# Mutating a minibinder against a heme-binding protein

Target, heme-binding protein: MQNYVESLSVSYAAAARAVALALAEGEKRGVLVAATVVDPMMGLVAFGRADGSMPHSVETSRRKANTAASSRRPSGWMQGDFALALPMGTDNLLTNIRGGFPLVFTGKHVGGLGVAGGTPDQDAEIGSAVLEALGSTLAAT

Starting binder: GPPTLADMVAAVINFMSKLVRLWRKGADVTPEDEQAAEDAYQELLRVAEGLKDSPDAKQIAEIVKFLTDWYEQINQQVAQQKARQ

Backbone model:
Amino acid sequence: MQNYVESLSVSYAAAARAVALALAEGEKRGVLVAATVVDPMMGLVAFGRADGSMPHSVETSRRKANTAASSRRPSGWMQGDFALALPMGTDNLLTNIRGGFPLVFTGKHVGGLGVAGGTPDQDAEIGSAVLEALGSTLAAT
Amino acid sequence: GPPTLADMVAAVINFMSKLVRLWRKGADVTPEDEQAAEDAYQELLRVAEGLKDSPDAKQIAEIVKFLTDWYEQINQQVAQQKARQ
């Protein structure tokens, strides 16, 4: 019995590519986004923003990434009053807004991606397109 | 009397606040911090059990699963950070 576990974290190379893809996918849709990638413990790995993106997108993209990394589900899944409990209880560390996705390669959870700058639906569409381009799969549905 | 949905929301918020405190303090987590988190966790579980027949039971179970897994992850991280000192 060991007092520790081994875990995998997304590489910088994959994280930087995810960010670049998010900005490009936003541009295709006429949306100026910020994108953040974090490891499973919510440590920042990569960040980027489109020129002219809204200032709030920086923190929102991080909160979406944190949520997907921690919950291992796309952000925005809690309903009703529980949706508000998430930011309230976590001091805005996590958020219940669509646009965050766990990063999973060959069945292994390695972090989270957050996209912010469009509507929640646009942000989620951008994130899904990034996952497809990277060959990252969502956890079992 | 039996717990309400409002009691469950309050228990979730309270436990989340204890978890964030553990995560932020890392190696500086005290036995008092650990006990507060464990007390909040046991209250979360008690309230959730009292709502097992609620129309909200499925979502409550999903939230409890998420928070349980996150609690375990944070405890492992804290232990590793303390061991590195």

All structures and binding effects described here were predicted by computation, not measured.

## M16H and Q77Y

Predicted binding was greatly reduced by M16H and Q77Y. In the starting design, the first reference, binder Met16 lay against target Leu86, Gly89 and Thr90, and binder Gln77 against target Met41. The candidate could not be placed reliably, leaving the cause unclear.

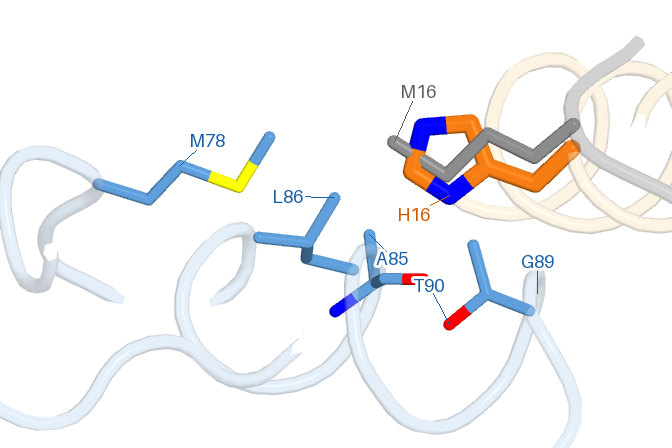
M16H near target Leu86, Gly89 and Thr90, with the old side chain gray, the new one orange and target residues blue. Throughout, dashed lines are the polar contacts of just the one model drawn; the description keeps to bonds found in a majority of the models.

## M16S and S17R

M16S with S17R improved predicted binding, and this candidate became the reference. Of methionine's three target partners, the smaller Ser16 kept only Gly89. Binder Arg17 merely grazed that glycine, with which Ser17 had shared a backbone hydrogen bond. Elsewhere, binder Leu5, Val12 and Phe66 gained contacts with target Asp81, Ala85 and Leu86, respectively. The helices may have settled more snugly, although some contacts were lost, including binder Arg24's salt bridge.

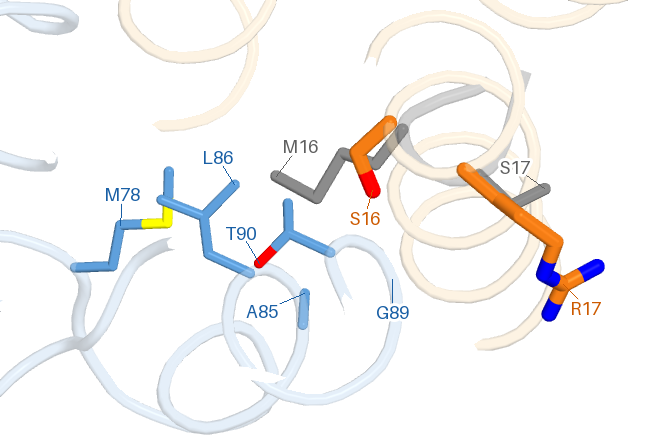
M16S and S17R near target Ala85, Leu86, Gly89 and Thr90.

## W23Y and Q76R

Adding W23Y and Q76R improved predicted binding, and both were carried forward. In the binder's first helix, Tyr23 preserved tryptophan's hydrogen bond to the backbone of target Met41 and its contacts with Met42 and Leu93, while also nestling against Met41. Binder position 76 had no lasting target contact before or after. The slimmer ring may suit this nonpolar patch, but neither mutation was tested alone.

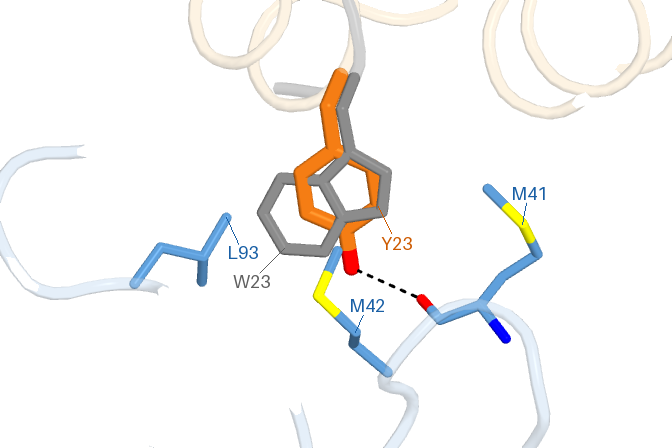
W23Y beside target Met41, Met42 and Leu93.

## L5H and W70L

With L5H and W70L, predicted binding was reduced. Binder His5 stayed against target Phe82 and hydrogen-bonded to Asp81. In the binder's third helix, however, Trp70 had spanned target Met42, Ser70, Thr90, Leu93 and Leu94, whereas leucine only brushed Ser70. Losing that broad ring probably outweighed the new bond.

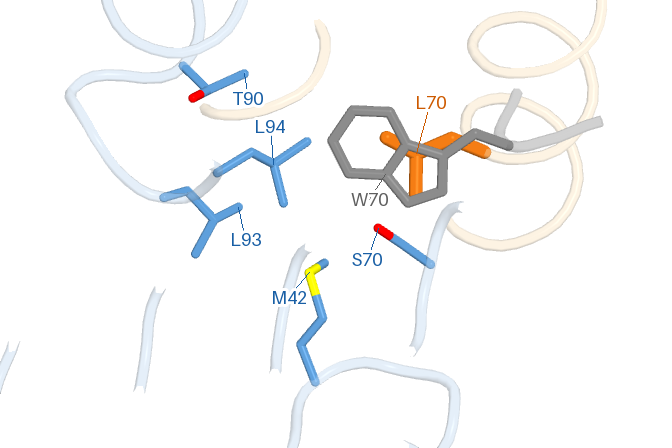
W70L among target Met42, Ser70, Thr90, Leu93 and Leu94.

## F66N and Q73Y

F66N and Q73Y sharply reduced predicted binding. Binder Phe66 had rested among target Ser70, Ser71, Trp77, Leu86 and Leu94. Asparagine kept only Trp77 and hydrogen-bonded to target Arg73, while binder Tyr73 bonded to target Arg72 in place of glutamine's contact with Met41. Other binder contacts with Met41 also disappeared. Polar bonds were apparently a poor exchange for nonpolar packing.

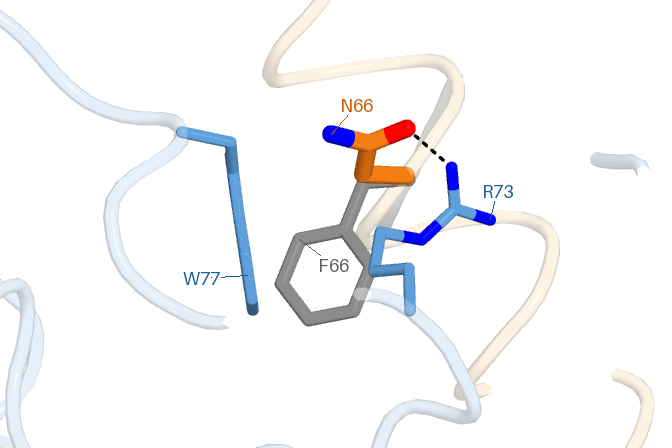
F66N near target Arg73 and Trp77, with the old binder laid onto the new pose.

## V12R and F66I

Predicted binding was much reduced for V12R with F66I. Binder Val12 had touched target Phe82 and Ala85, a nonpolar spot that may not accommodate a long, charged arginine. Branched isoleucine might also fill the space of binder Phe66 poorly. Without a dependable model of the complex, both explanations remained tentative.

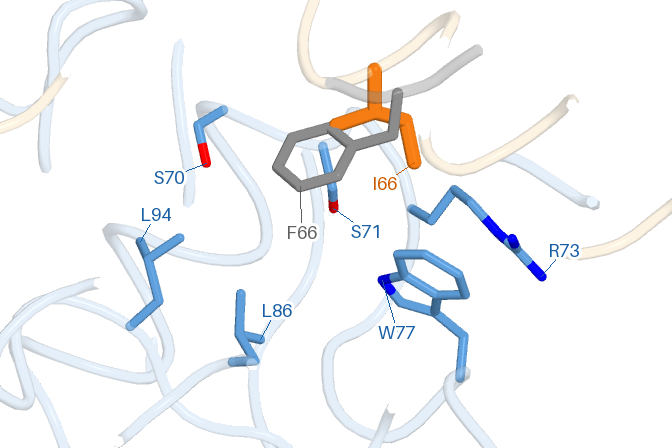
F66I near target Ser70, Ser71, Trp77, Leu86 and Leu94.

## L5M and E62D

The conservative pair L5M and E62D reduced predicted binding. Binder Met5 retained leucine's contact with target Phe82 but not with Asp81. Binder Glu62 had formed a salt bridge with target Arg73, which aspartate hardly reached. The charge was the same, but the side chain, one carbon shorter, was probably too short.

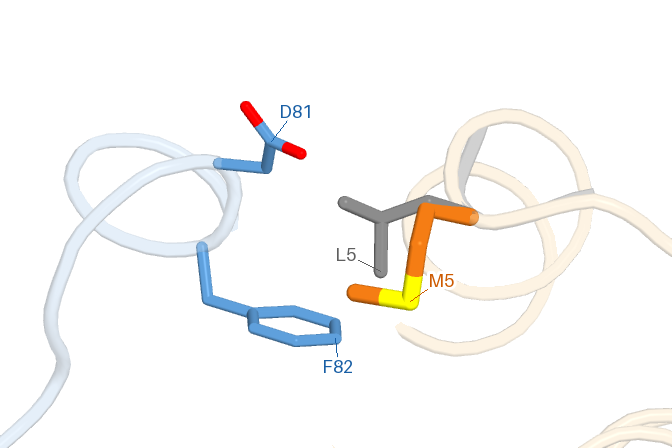
L5M beside target Asp81 and Phe82.

## L5D and R24S

Combining L5D with R24S reduced predicted binding. Binder Asp5 gave up leucine's packing and put a negative charge near target Asp81, inviting repulsion. Binder Ser24 lost the salt bridge to target Asp91 that Arg24 made in the current reference. Either change could explain the result.

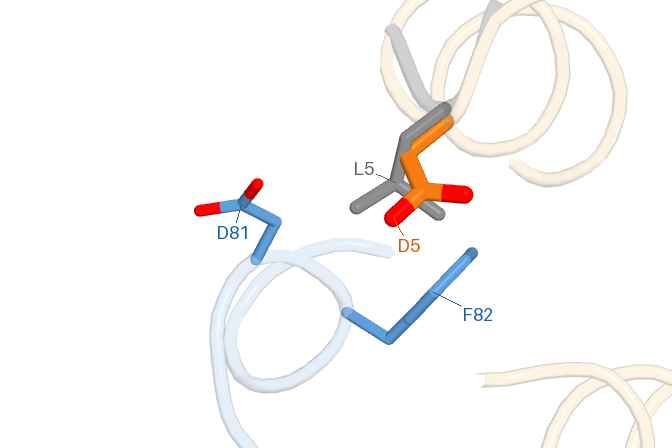
L5D beside target Asp81 and Phe82.

## Q77F and Q81E

Predicted binding improved with Q77F and Q81E, making this candidate the reference. Binder Phe77 met target Met41, as glutamine had, but aromatic rings generally pair well with methionine's sulfur-containing side chain. Binder position 81 remained without a stable target partner, and binder Trp70 gained a hydrogen bond to target Ser70. The ring was a plausible contributor, though its effect was not isolated.

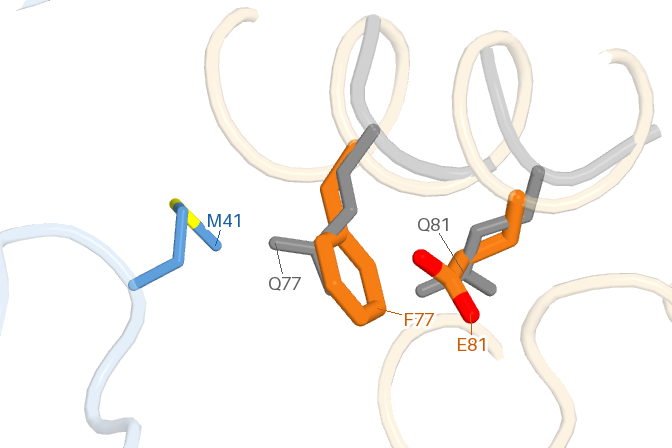
Q77F and Q81E, shown with target Met41.

## Y23W and Q73R

Y23W and Q73R left predicted binding essentially unchanged, so the reference stayed. Binder Trp23 kept the backbone hydrogen bond to target Met41 but lost tyrosine's packing there. Where binder Gln73 had made only glancing contacts, arginine bonded to the backbone of target Ser70 but approached the likewise positive Arg72. Gains and costs may have cancelled.

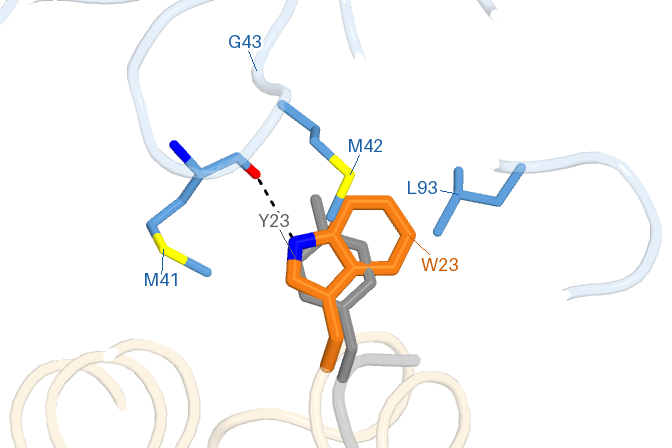
Y23W beside target Met41, Met42, Gly43 and Leu93.

## W70T and F77Y

A large reduction in predicted binding followed W70T and F77Y. Binder Thr70 scarcely reached target Ser70, losing tryptophan's hydrogen bond and its packing against Met42, Thr90 and Leu94. Binder Tyr77 still met target Met41, so the space vacated at position 70 was the likelier cause.

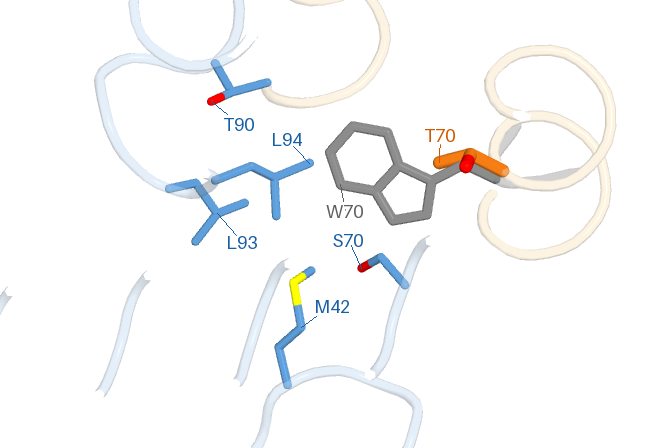
W70T among target Met42, Ser70, Thr90, Leu93 and Leu94.

## E62M and F77L

E62M together with F77L reduced predicted binding. Uncharged binder Met62 leaned on target Trp77 instead of forming a salt bridge with Arg73. Binder Leu77 kept the contact with target Met41, but binder Trp70 lost its hydrogen bond. As with E62D, the missing salt bridge was a likely factor.

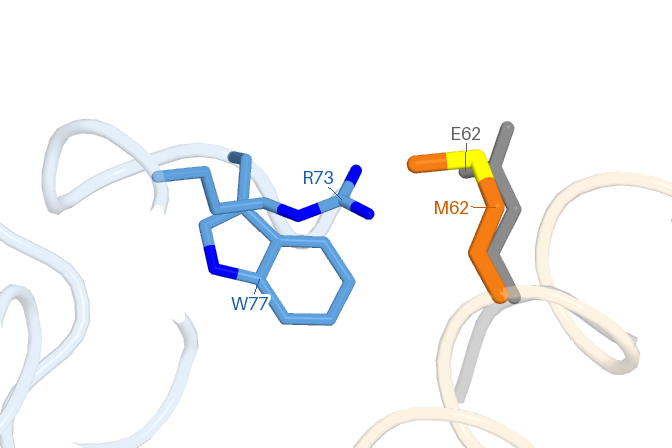
E62M near target Arg73 and Trp77.

## Q59H and Q73F

For Q59H and Q73F, predicted binding was reduced. Binder His59 kept glutamine's hydrogen bond to the backbone of target Gln79 and added contacts with Trp77 and Met78. Binder Phe73 settled against target Met41, Met42 and Ser70. Meanwhile, binder Val20, Tyr23 and Phe66 each lost a partner, suggesting that the new rings disturbed the existing fit.

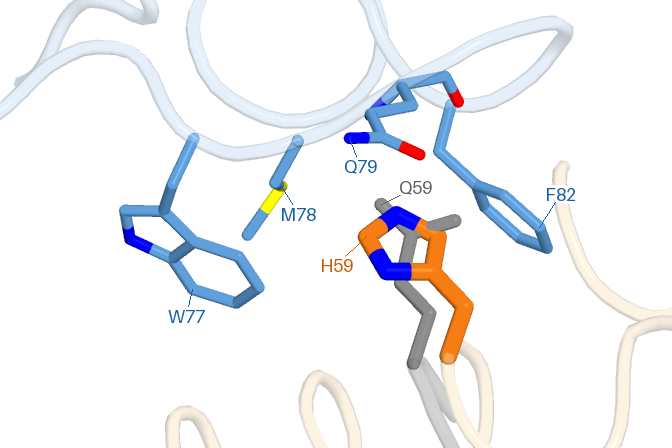
Q59H near target Trp77, Met78, Gln79 and Phe82.

## M8Y and F66Y

M8Y and F66Y greatly reduced predicted binding. Binder Tyr8 touched target Phe82, as methionine had, and binder Tyr66 kept all of phenylalanine's partners while adding a hydrogen bond to target Ser70. Binder Leu5 and Val9 slipped off target Asp81, and binder Ile13 off target Met88. The extra bulk may have shifted the first helix, but the contacts did not readily explain so large a drop.

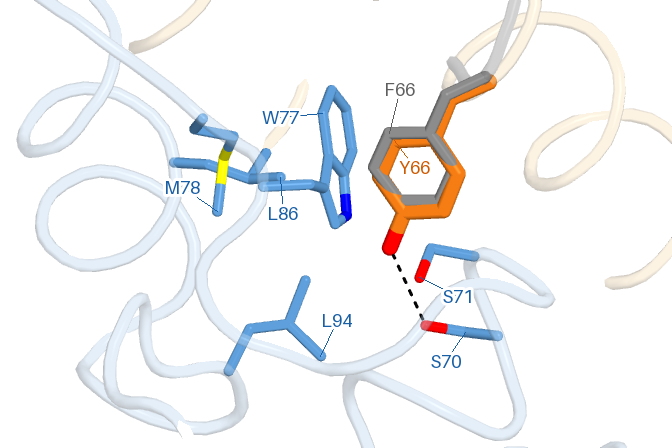
F66Y among target Ser70, Ser71, Trp77, Leu86 and Leu94.

## S16E and E32A

Predicted binding was about the same with S16E and E32A, and neither was kept. Binder Glu16 reached target Leu86 and Thr90 as well as Gly89, while binder Val12, Val20 and Phe66 each lost a contact. Position 32, in the binder's second helix, engaged the target with neither side chain. Position 16 thus seemed able to tolerate a longer residue.

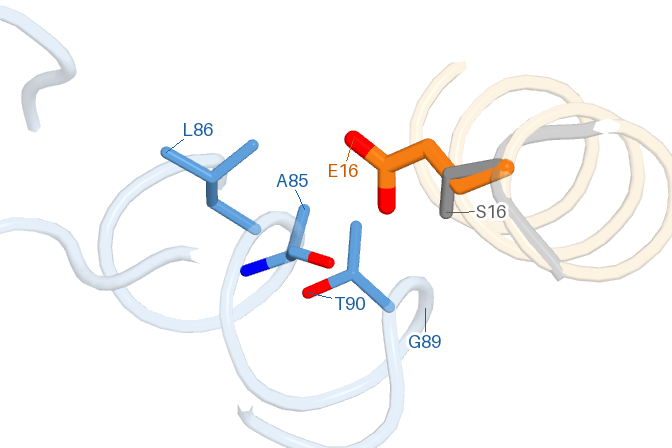
S16E near target Ala85, Leu86, Gly89 and Thr90.

## Y23I and F66E

Y23I with F66E left predicted binding severely reduced, and the binder's placement was uncertain. Isoleucine could not supply binder Tyr23's side-chain hydrogen bond to target Met41. Glutamate replaced binder Phe66, which had lain near target Trp77, Leu86 and Leu94, where burying a charge would probably be costly.

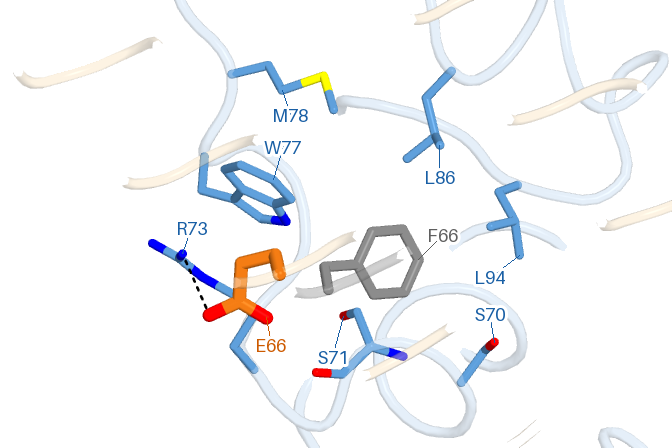
F66E near target Ser70, Ser71, Trp77, Leu86 and Leu94.

## What the predictions favor

The best design carried M16S, S17R, W23Y, Q76R, Q77F and Q81E. Its interface was modelled with confidence, and its predicted binding was greatly improved over the start.

Final binder: GPPTLADMVAAVINFSRKLVRLYRKGADVTPEDEQAAEDAYQELLRVAEGLKDSPDAKQIAEIVKFLTDWYEQINRFVAQEKARQ

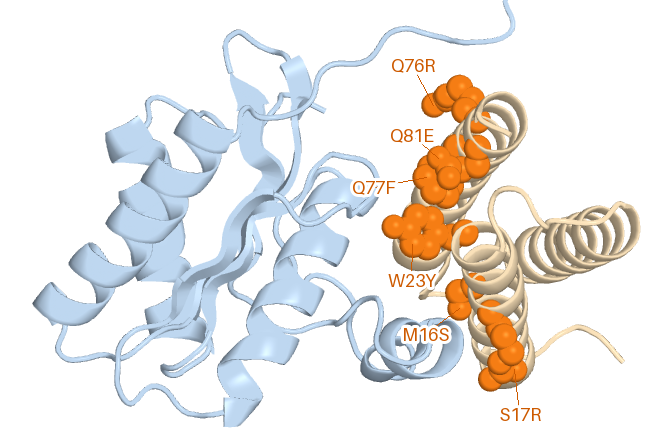
The final complex, with the target pale blue, the binder pale orange and side chains that differ from the start as orange spheres.

Because mutations came in pairs, preferences at single positions are inferences. The predictions favored an aromatic core on the binder: Phe66 against target Trp77, Leu86 and Leu94, and Trp70 against target Met42, Ser70, Thr90 and Leu94. Every candidate that replaced either fared worse. Target Met41 suited binder Phe77 and a hydrogen-bonding ring, tyrosine or tryptophan, at binder position 23.

Nonpolar binder residues 5, 8, 9, 12, 60 and 63 surrounded target Phe82, while serine or glutamate served at binder position 16, facing target Gly89. Salt bridges from binder Glu62 to target Arg73 and from binder Arg24 to target Asp91 completed the favored arrangement.

The predictions argued against shrinking the aromatic core, putting charges on nonpolar patches or an acid beside target Asp81, shortening the salt-bridging side chains, and adding hydrogen bonds or bulk at the expense of existing packing.